A phenylalanine on one helix of our target, a PadR family transcriptional regulator, sits amid a stretch of oily side chains. The starting design, a helical minibinder of 63 residues, gathers around it.

Target: MVPCPEAMRIGSMVKFYTLCLLKEGPKHGYDLLTQLKVKLDSGISTSQVYPFLASLEKHGYIAVKRTGQRGKKVYRLTAEGQLFVNGFLQRFGDLVHLALEPKLRSCTHCGCKLLEGGVQERMGGRKLTFCCHHCAGSFRKMHH

Starting binder: MTRDQFIDFFREMLKLYAASEKDGSDPSFSELLKNPDALVEILSSPRFLRLFQREMKEFFSKI

In silico complex, binder last:
Amino acid sequence: MVPCPEAMRIGSMVKFYTLCLLKEGPKHGYDLLTQLKVKLDSGISTSQVYPFLASLEKHGYIAVKRTGQRGKKVYRLTAEGQLFVNGFLQRFGDLVHLALEPKLRSCTHCGCKLLEGGVQERMGGRKLTFCCHHCAGSFRKMHH
Amino acid sequence: MTRDQFIDFFREMLKLYAASEKDGSDPSFSELLKNPDALVEILSSPRFLRLFQREMKEFFSKI
């Protein structure tokens, strides 16, 4: 099974990683390109990155200034750009949570979520999950 | 792009999300970052990949 290529285009990953790098702090354009090439191990070029930066600027999500030595362009997220990126990260988190939720087990006594570990005890011919022996003991006392 | 590149990309997104959640109140994501087999299982789900692709597409359609 090929889990990745059909579901995710490289161009969208380039765009998203660009936003992630800008969220770390201001960046020079060449620095962005260099970091994207290292991270994605692909033939990423200026023709994939700079038009996206121009679009972000047009939408007011980044600001561009010539600062530092030699007046090189520095790109930075605006306040609106920060909100835009944070909104996406929240939706990403919601998606991951929905996918992860069915794989989590719940402590039978306290309801906390676990992915691994905990205590398994047989009660009434069923195997019940608890986050610790205290929860298992408490449940046993309450539910003979 | 390779499967390993996509997995690494997804792991980096999780790290960014966990950092943006500043107060760190959702242990599900720290559990996922500690469990590479669970991460691979989620990324192997066709339903999850379709939903993720749709979100990426919708997000970038605005720019």
């Amino acid at each position: 099974m090929v889990p990745c290529p059909e579901a995710m285009r490289i161009g969208s990953m380039v765009k998203f990683y660009t936003l992630c790098l800008l969220k770390e702090g201001p960046k020079h354009g060449y620095d962005l390109l260099t970091q994207l090439k290292v991270k994605l191990d692909s033939g990423i070029s200026t023709s994939q990155v700079y038009p996206f930066l121009a679009s972000l600027e047009k939408h007011g999500y980044i600001a561009v200034k010539r600062t530092g030595q030699r007046g090189k362009k520095v790109y930075r997220l605006t306040a609106e750009g920060q909100l835009f990126v944070n909104g996406f990260l929240q939706r990403f988190g919601d998606l991951v949570h929905l996918a992860l939720e069915p794989k989590l087990r719940s402590c039978t006594h306290c309801g906390c979520k676990l992915l691994e570990g905990g205590v398994q005890e047989r009660m009434g011919g069923r195997k019940l999950t608890f986050c610790c022996h205290h929860c298992a003991g408490s449940f046993r006392k309450m539910h003979h | 792009m390779t499967r390993d590149q996509f997995i690494d990309f997804f792991r980096e997104m999780l790290k960014l999300y966990a950092a943006s959640e500043k107060d760190g109140s959702d242990p599900s994501f720290s559990e996922l970052l500690k469990n590479p087999d669970a991460l691979v299982e989620i990324l192997s789900s066709p339903r999850f990949l379709r939903l993720f692709q749709r979100e990426m597409k919708e997000f970038f359609s605005k720019i």

That phenylalanine is the target's Phe92, with Phe88, Leu95 and Val96 nearby. All structures and binding outcomes here are computed predictions, not measurements. Each design is built from the running best and compared with it.

## Design 1: M1P

Suppose someone swaps in M1P. Is that a predicted upgrade for binding?

Result: Yes, an upgrade. In the binder's opening loop, proline keeps methionine's contacts with target Cys4 and Met13 and adds Arg9. Its rigid ring may steady the start of the first helix. M1P joins the running best.

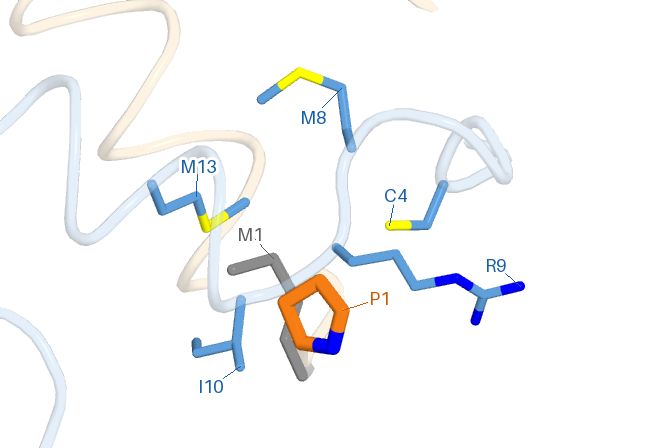
M1P near target Cys4, Arg9 and Met13, with the old side chain gray, the new one orange and target residues blue. Each close-up shows one of several predicted models, with close polar atoms joined by dashes; a bond that most other predictions lack is treated as absent in the text.

## Design 2: K62R

Would K62R be a gain or a loss for predicted binding?

Result: Neither one. In the binder's tail, arginine lies against target Phe84 as lysine does, and still holds a positive charge near the target's positive Arg91. Lysine stays.

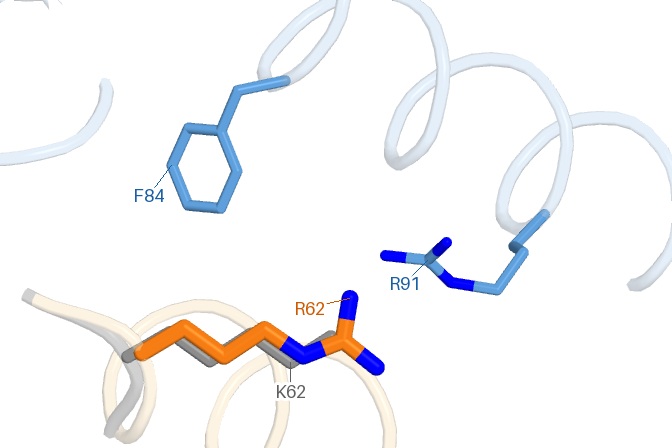
K62R beside target Phe84 and Arg91.

## Design 3: R3K/L43E/F52G/K62N

Does R3K/L43E/F52G/K62N hurt or help modelled binding?

Result: It hurts badly. Phe52, in the binder's fourth helix, rests against target Met8 and Phe92, whereas glycine only grazes Leu95. Binder positions 3 and 43 let go of target Val2, while position 62 gains a backbone hydrogen bond to target His59. Replacing a large ring with helix-weakening glycine is a plausible cause, though the substitutions cannot be separated.

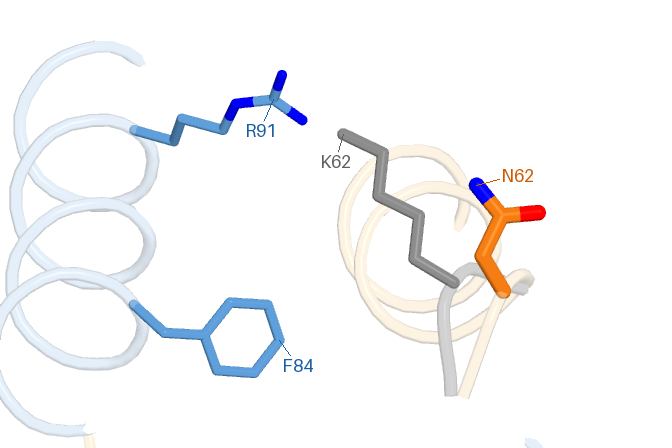
K62N beside target Phe84 and Arg91.

## Design 4: F52L

Suppose we try F52L alone. Is an upgrade in binding expected?

Result: No, more of a wash. Leucine preserves the contacts with target Met8 and Phe92 and also reaches Leu95. A sizeable hydrophobic side chain seems sufficient here, aromatic or not. The binder keeps Phe52.

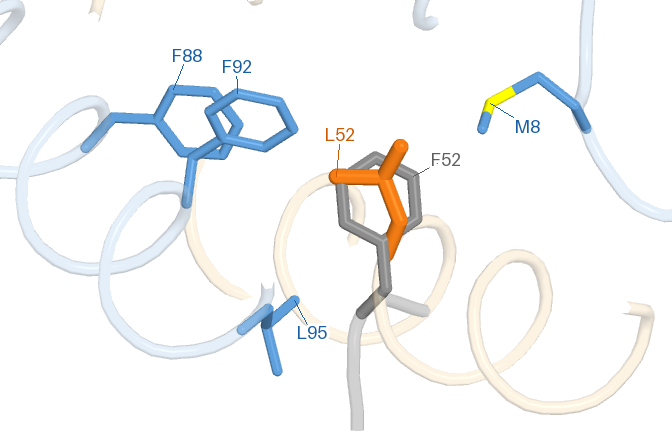
F52L among target Met8, Phe92 and Leu95.

## Design 5: E12D/E55L/K57N/I63Q

Would E12D/E55L/K57N/I63Q be a gain or a loss for computed binding?

Result: A gain. In the binder's first helix, Asp12 stays against target Tyr17, adding a hydrogen bond to it and a salt bridge to Lys39. In the fourth helix, position 55 gives up its salt bridge to target Arg91 and its contact with Leu95, and leucine settles against target Phe88, Arg91 and Phe92.

Binder Gln63 keeps target Phe52, leaves Ser55, Leu56 and Phe84, and makes a backbone hydrogen bond to Lys15. Binder position 57 has no stable contact either way. Both the polar bonds and the oily contact may contribute, and all four substitutions carry forward.

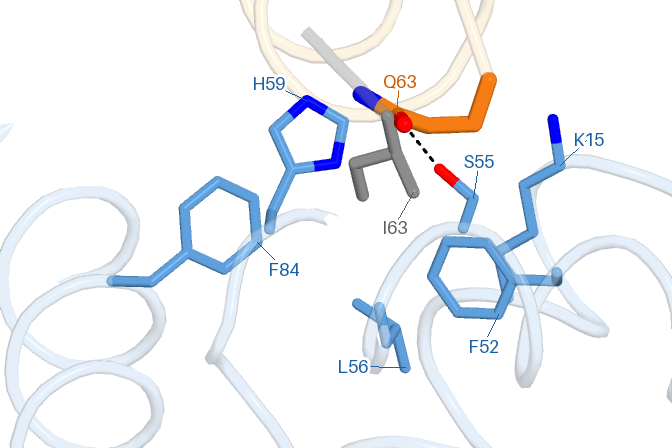
I63Q with target Lys15, Phe52, Ser55, Leu56 and Phe84.

## Design 6: R3K/S28A/F48M/F60Q

Is R3K/S28A/F48M/F60Q predicted to hurt or help binding?

Result: It hurts. Phe60, in the binder's fourth helix, nestles among target Lys15, Phe16, Leu19 and Phe88. Glutamine trades all that for a hydrogen bond to target Ser12. Binder Lys3 and Met48 retain their predecessors' partners, and Ala28 meets target Leu104, so the missing ring at 60 is the likeliest cause, though unproven.

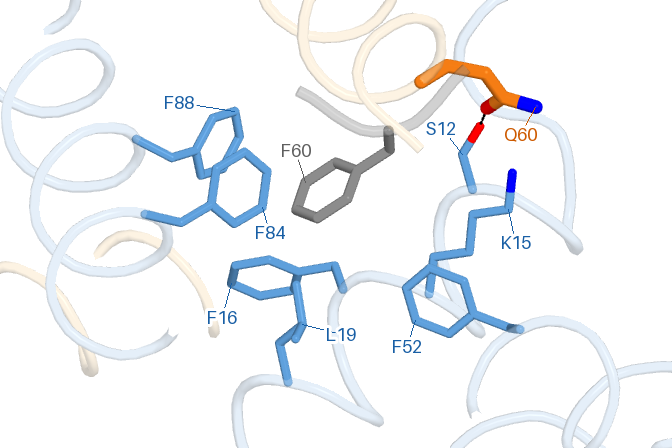
F60Q with target Ser12, Lys15, Phe16, Leu19 and Phe88.

## Design 7: S28N

Suppose S28N goes in. Would predicted binding get an upgrade?

Result: No, it is a wash. Serine, in the binder's second helix, only skims target Leu100, Leu104 and Leu115. Asparagine hydrogen-bonds to the backbone of target Lys113 and Leu115, but binder Asp26 loses its bond to target His97. These changes may cancel out, and serine stays.

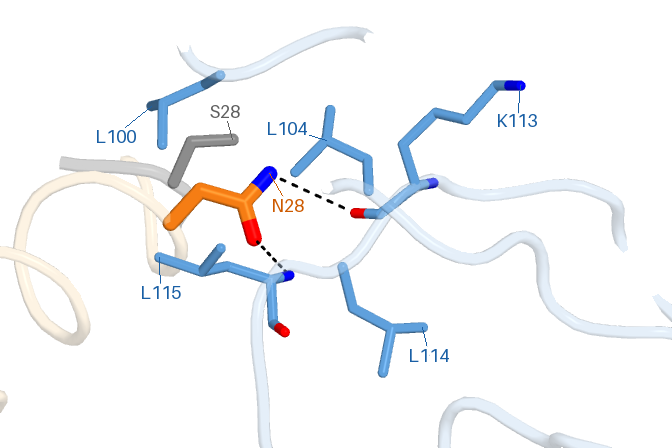
S28N near target Lys113, Leu114 and Leu115.

## Design 8: L14N

Is L14N a gain or a loss for modelled binding?

Result: A large loss. Leucine reaches from the binder's first helix to target Phe92 and Val96, while asparagine hardly meets Phe92. The side chains are similar in size, which points to polarity: an amide needs hydrogen-bond partners that these greasy side chains cannot supply.

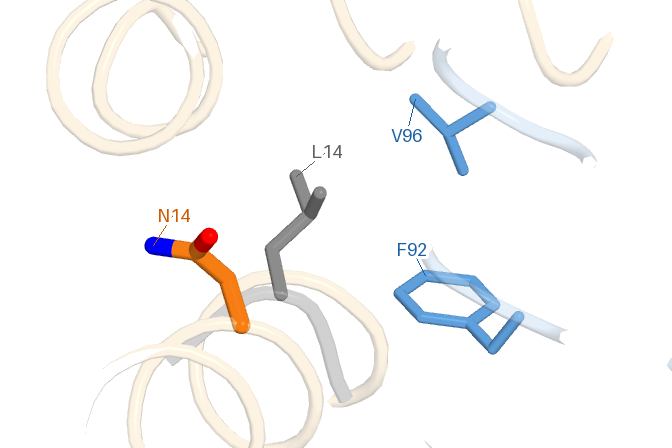
L14N beside target Phe92 and Val96.

## Design 9: F10M/S28I/F29V/L43Y

Does F10M/S28I/F29V/L43Y hurt or help computed binding?

Result: Neither. Binder Phe29 covers target Gly93, Val96, His97 and Leu100, and valine merely brushes His97. However, binder Ile28 picks up target Leu104 and Lys113, Met10 holds on to target Phe92, and position 43 moves from target Val2 to Phe92. Gains may offset losses, and nothing is adopted.

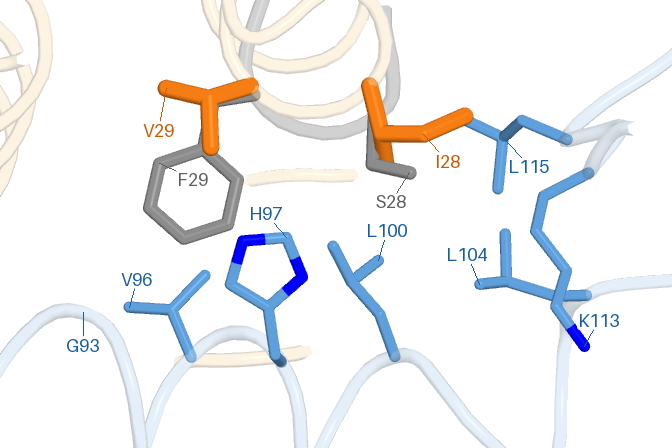
S28I/F29V with target Val96, His97, Leu104 and Lys113.

## Design 10: M13W

Suppose someone swaps in M13W. Is that a predicted upgrade?

Result: No, a steep downgrade. Both side chains extend from the binder's first helix to target Phe16, Phe88 and Phe92. With tryptophan, though, binder Met56 loses target Phe88 and binder Phe59 loses target Gly87. The bulky, rigid ring probably crowds a pocket that flexible methionine fits.

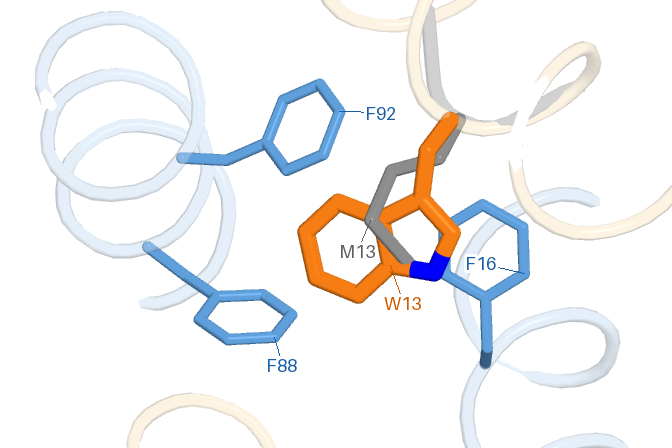
M13W among target Phe16, Phe88 and Phe92.

## Design 11: L55Y

Would L55Y be a gain or a loss for expected binding?

Result: A heavy loss. Tyrosine keeps target Phe88, Arg91 and Phe92, adds Leu95 and hydrogen-bonds to the Phe88 backbone, so local contacts do not explain it. Elsewhere, contacts with target Cys4, Ala99 and Lys103 drop away. Perhaps accommodating the hydroxyl shifts the binder.

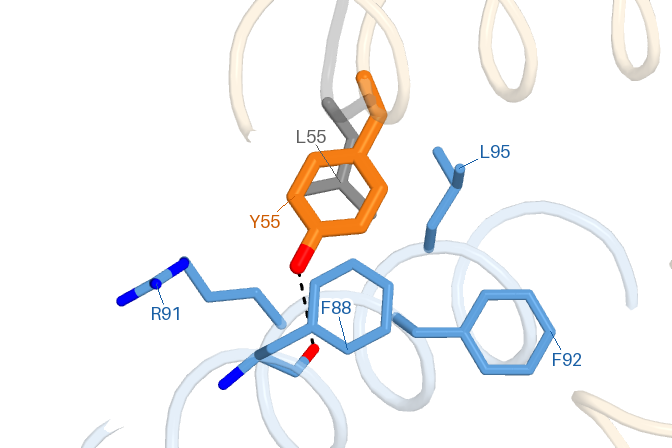
L55Y with target Phe88, Arg91, Phe92 and Leu95.

## Design 12: F9M/D12E/L14D/E41N

Does F9M/D12E/L14D/E41N hurt or help predicted binding?

Result: It hurts severely. The binder cannot be placed reliably, so its new contacts are unknown. In the running best, Phe9 lies against target Met8, Met13, Phe16 and Tyr17, and binder Asp12 and Glu41 form salt bridges. Given L14N, a charge facing target Phe92 and Val96 is suspect, but the other substitutions may share the blame.

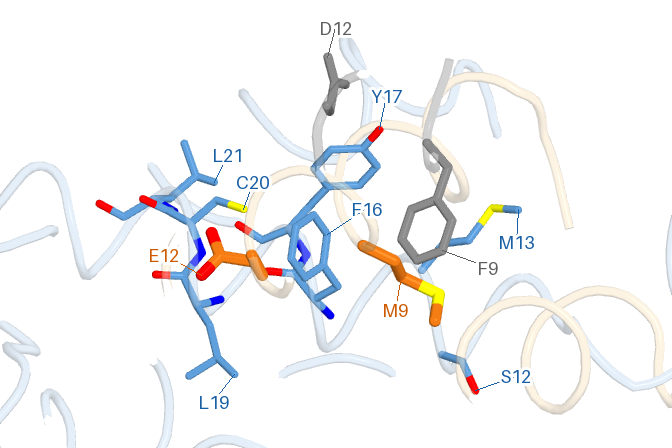
F9M/D12E overlaid on the running best's pose, near target Met13, Phe16 and Tyr17.

## Design 13: F29A/E41D/L55F/F59M

Suppose we make F29A/E41D/L55F/F59M. Is that an upgrade in modelled binding?

Result: No, another wash. Binder Ala29 loses steady contact, and Asp41 drops the salt bridge to target Lys103. Binder Met59 keeps target Phe84, Phe88 and Arg91, while Phe55 keeps leucine's partners and adds target Leu95. That hints that tyrosine's trouble at 55 is its hydroxyl, although the accompanying substitutions blur the comparison. The running best stands.

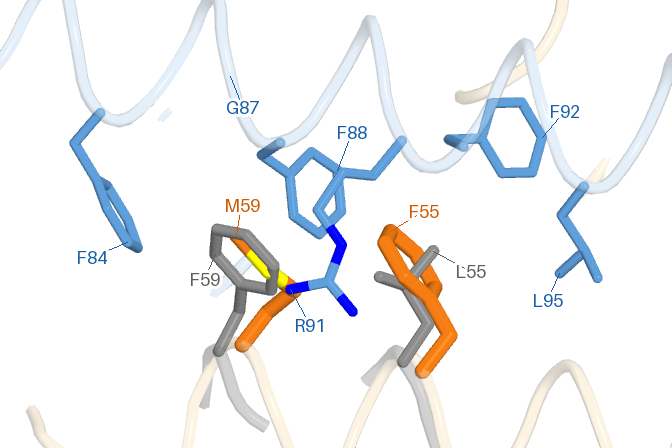
L55F/F59M with target Phe84, Phe88, Arg91, Phe92 and Leu95.

## Design 14: S28A

On its own, is S28A a predicted gain or loss?

Result: Neither one. Alanine firms up serine's faint contact with target Leu104, while binder Glu41 sits less closely against target Lys103. This suggests that design 6 suffers mainly from its other substitutions. Serine remains.

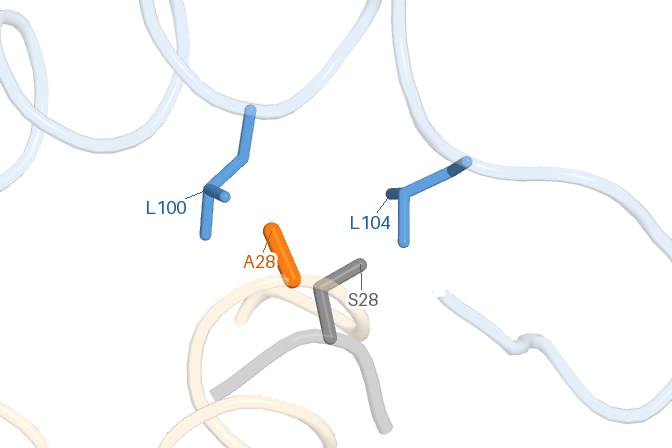
S28A near target Leu100 and Leu104.

## Design 15: F29Y

Should we expect F29Y to hurt or help binding?

Result: Neither. Tyrosine keeps target Val96 and Leu100 but gives up Gly93 and His97. Together with the valine and alanine designs, this suggests a forgiving spot on the binder's second helix. Phenylalanine stays.

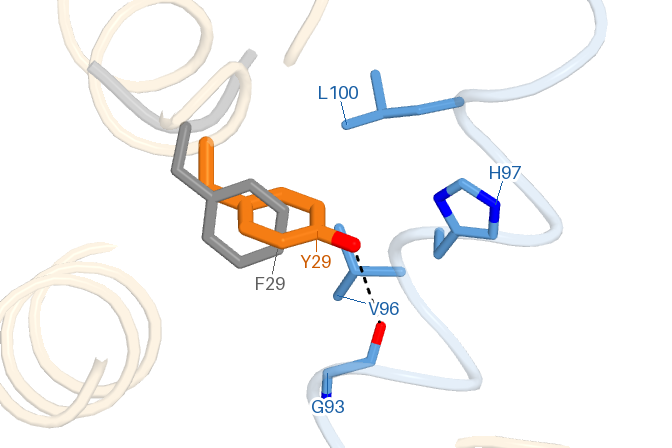
F29Y with target Gly93, Val96, His97 and Leu100.

## Design 16: R3F/F6Y/F29M/F48Y

Suppose R3F/F6Y/F29M/F48Y goes in. Is that a computed upgrade?

Result: No, a major downgrade. Binder positions 3 and 6 both lose target Val2, and Met29 keeps only target Val96. In the binder's fourth helix, Tyr48 holds target Ala99 but sheds Leu95 and Val96. The added hydroxyls may suit these oily surfaces poorly, though no single substitution is isolated.

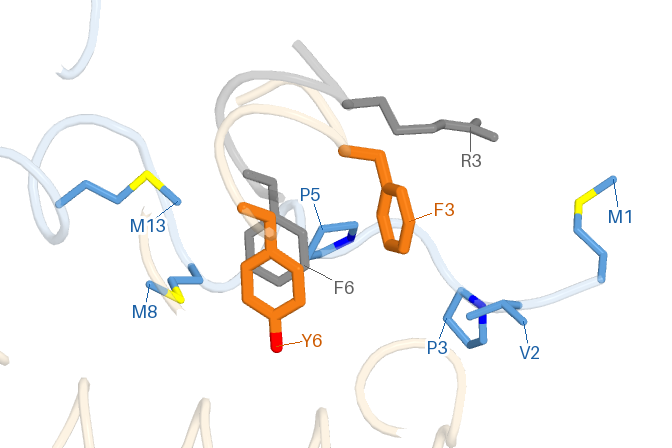
R3F/F6Y near target Val2, Pro5, Met8 and Met13.

## Design 17: L32I

Would L32I be a gain or a loss for predicted binding?

Result: Neither one. This position in the binder's second helix trades target Leu100 for Leu104, Lys113, Leu114 and Leu115. Meanwhile, hydrogen bonds to target His97 and Glu116 disappear. It looks like an even exchange, and leucine stays.

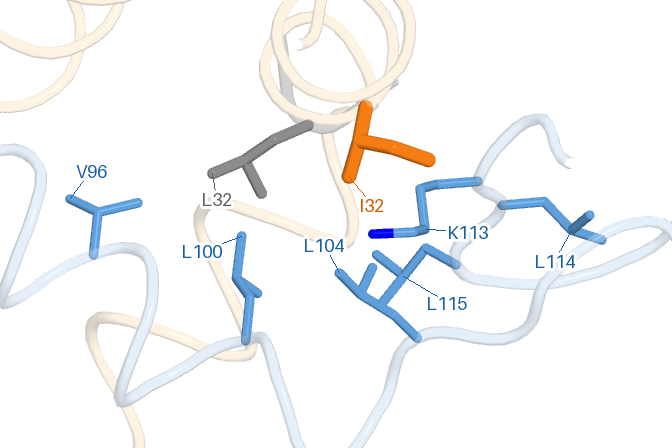
L32I with target Leu100, Leu104, Lys113, Leu114 and Leu115.

## Design 18: S61Y

Does S61Y hurt or help modelled binding?

Result: Neither. In the binder's tail, serine scarcely reaches target Lys15, while tyrosine leans on it and hydrogen-bonds to target Ser12. Binder Phe6 loses target Pro5 and binder Gln63 loses target Phe52, possibly erasing any benefit. Serine is retained.

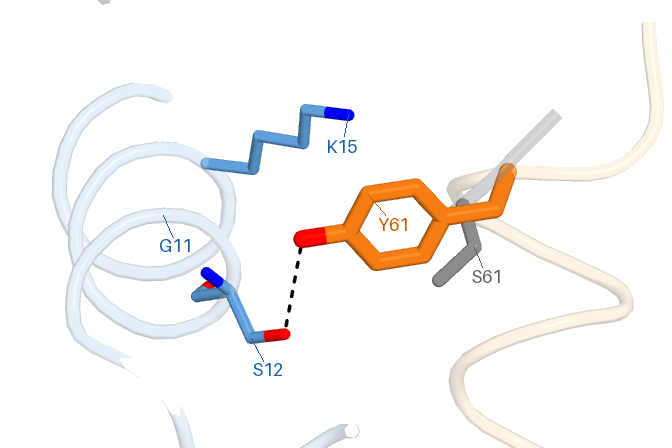
S61Y beside target Gly11, Ser12 and Lys15.

## What this target wants

The overall best is design 5, which carries M1P/E12D/E55L/K57N/I63Q. It has a confidently modelled interface and is predicted to bind far better than the start.

Final binder: PTRDQFIDFFRDMLKLYAASEKDGSDPSFSELLKNPDALVEILSSPRFLRLFQRLMNEFFSKQ

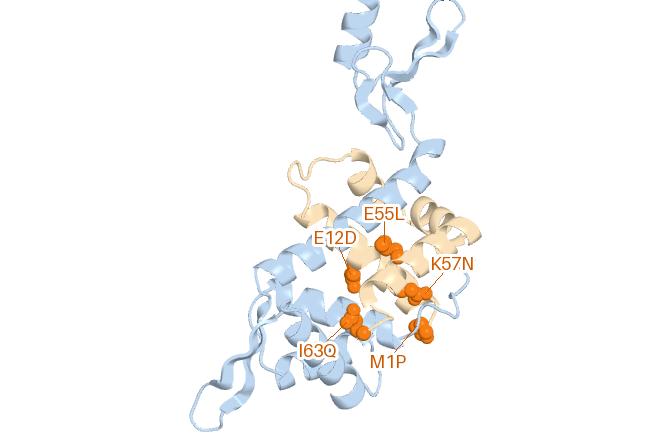
The final complex, with the target pale blue, the binder pale orange and side chains that differ from the start as orange spheres.

The predictions favor a well-fitted hydrophobic face over target Phe16, Phe88, Phe92, Leu95 and Val96. On the binder, that means flexible methionine at 13, leucine at 14, phenylalanine or leucine at 52, and leucine or possibly phenylalanine at 55. Binder Phe6, Phe9, Phe48 and Phe60 extend this face, though they are only altered alongside other positions.

Around that core, the predictions favor binder Pro1 and, as part of a group, Asp12 facing target Tyr17 and Lys39, with Gln63 near target Lys15. Binder positions 28, 29, 32, 61 and 62 accept substitutions without predicted benefit, even where new hydrogen bonds appear.

The things to avoid, by these predictions, are a polar residue at binder position 14, tryptophan at 13 and tyrosine at 55, and more tentatively glycine at 52, glutamine at 60 and tyrosine at 6 or 48.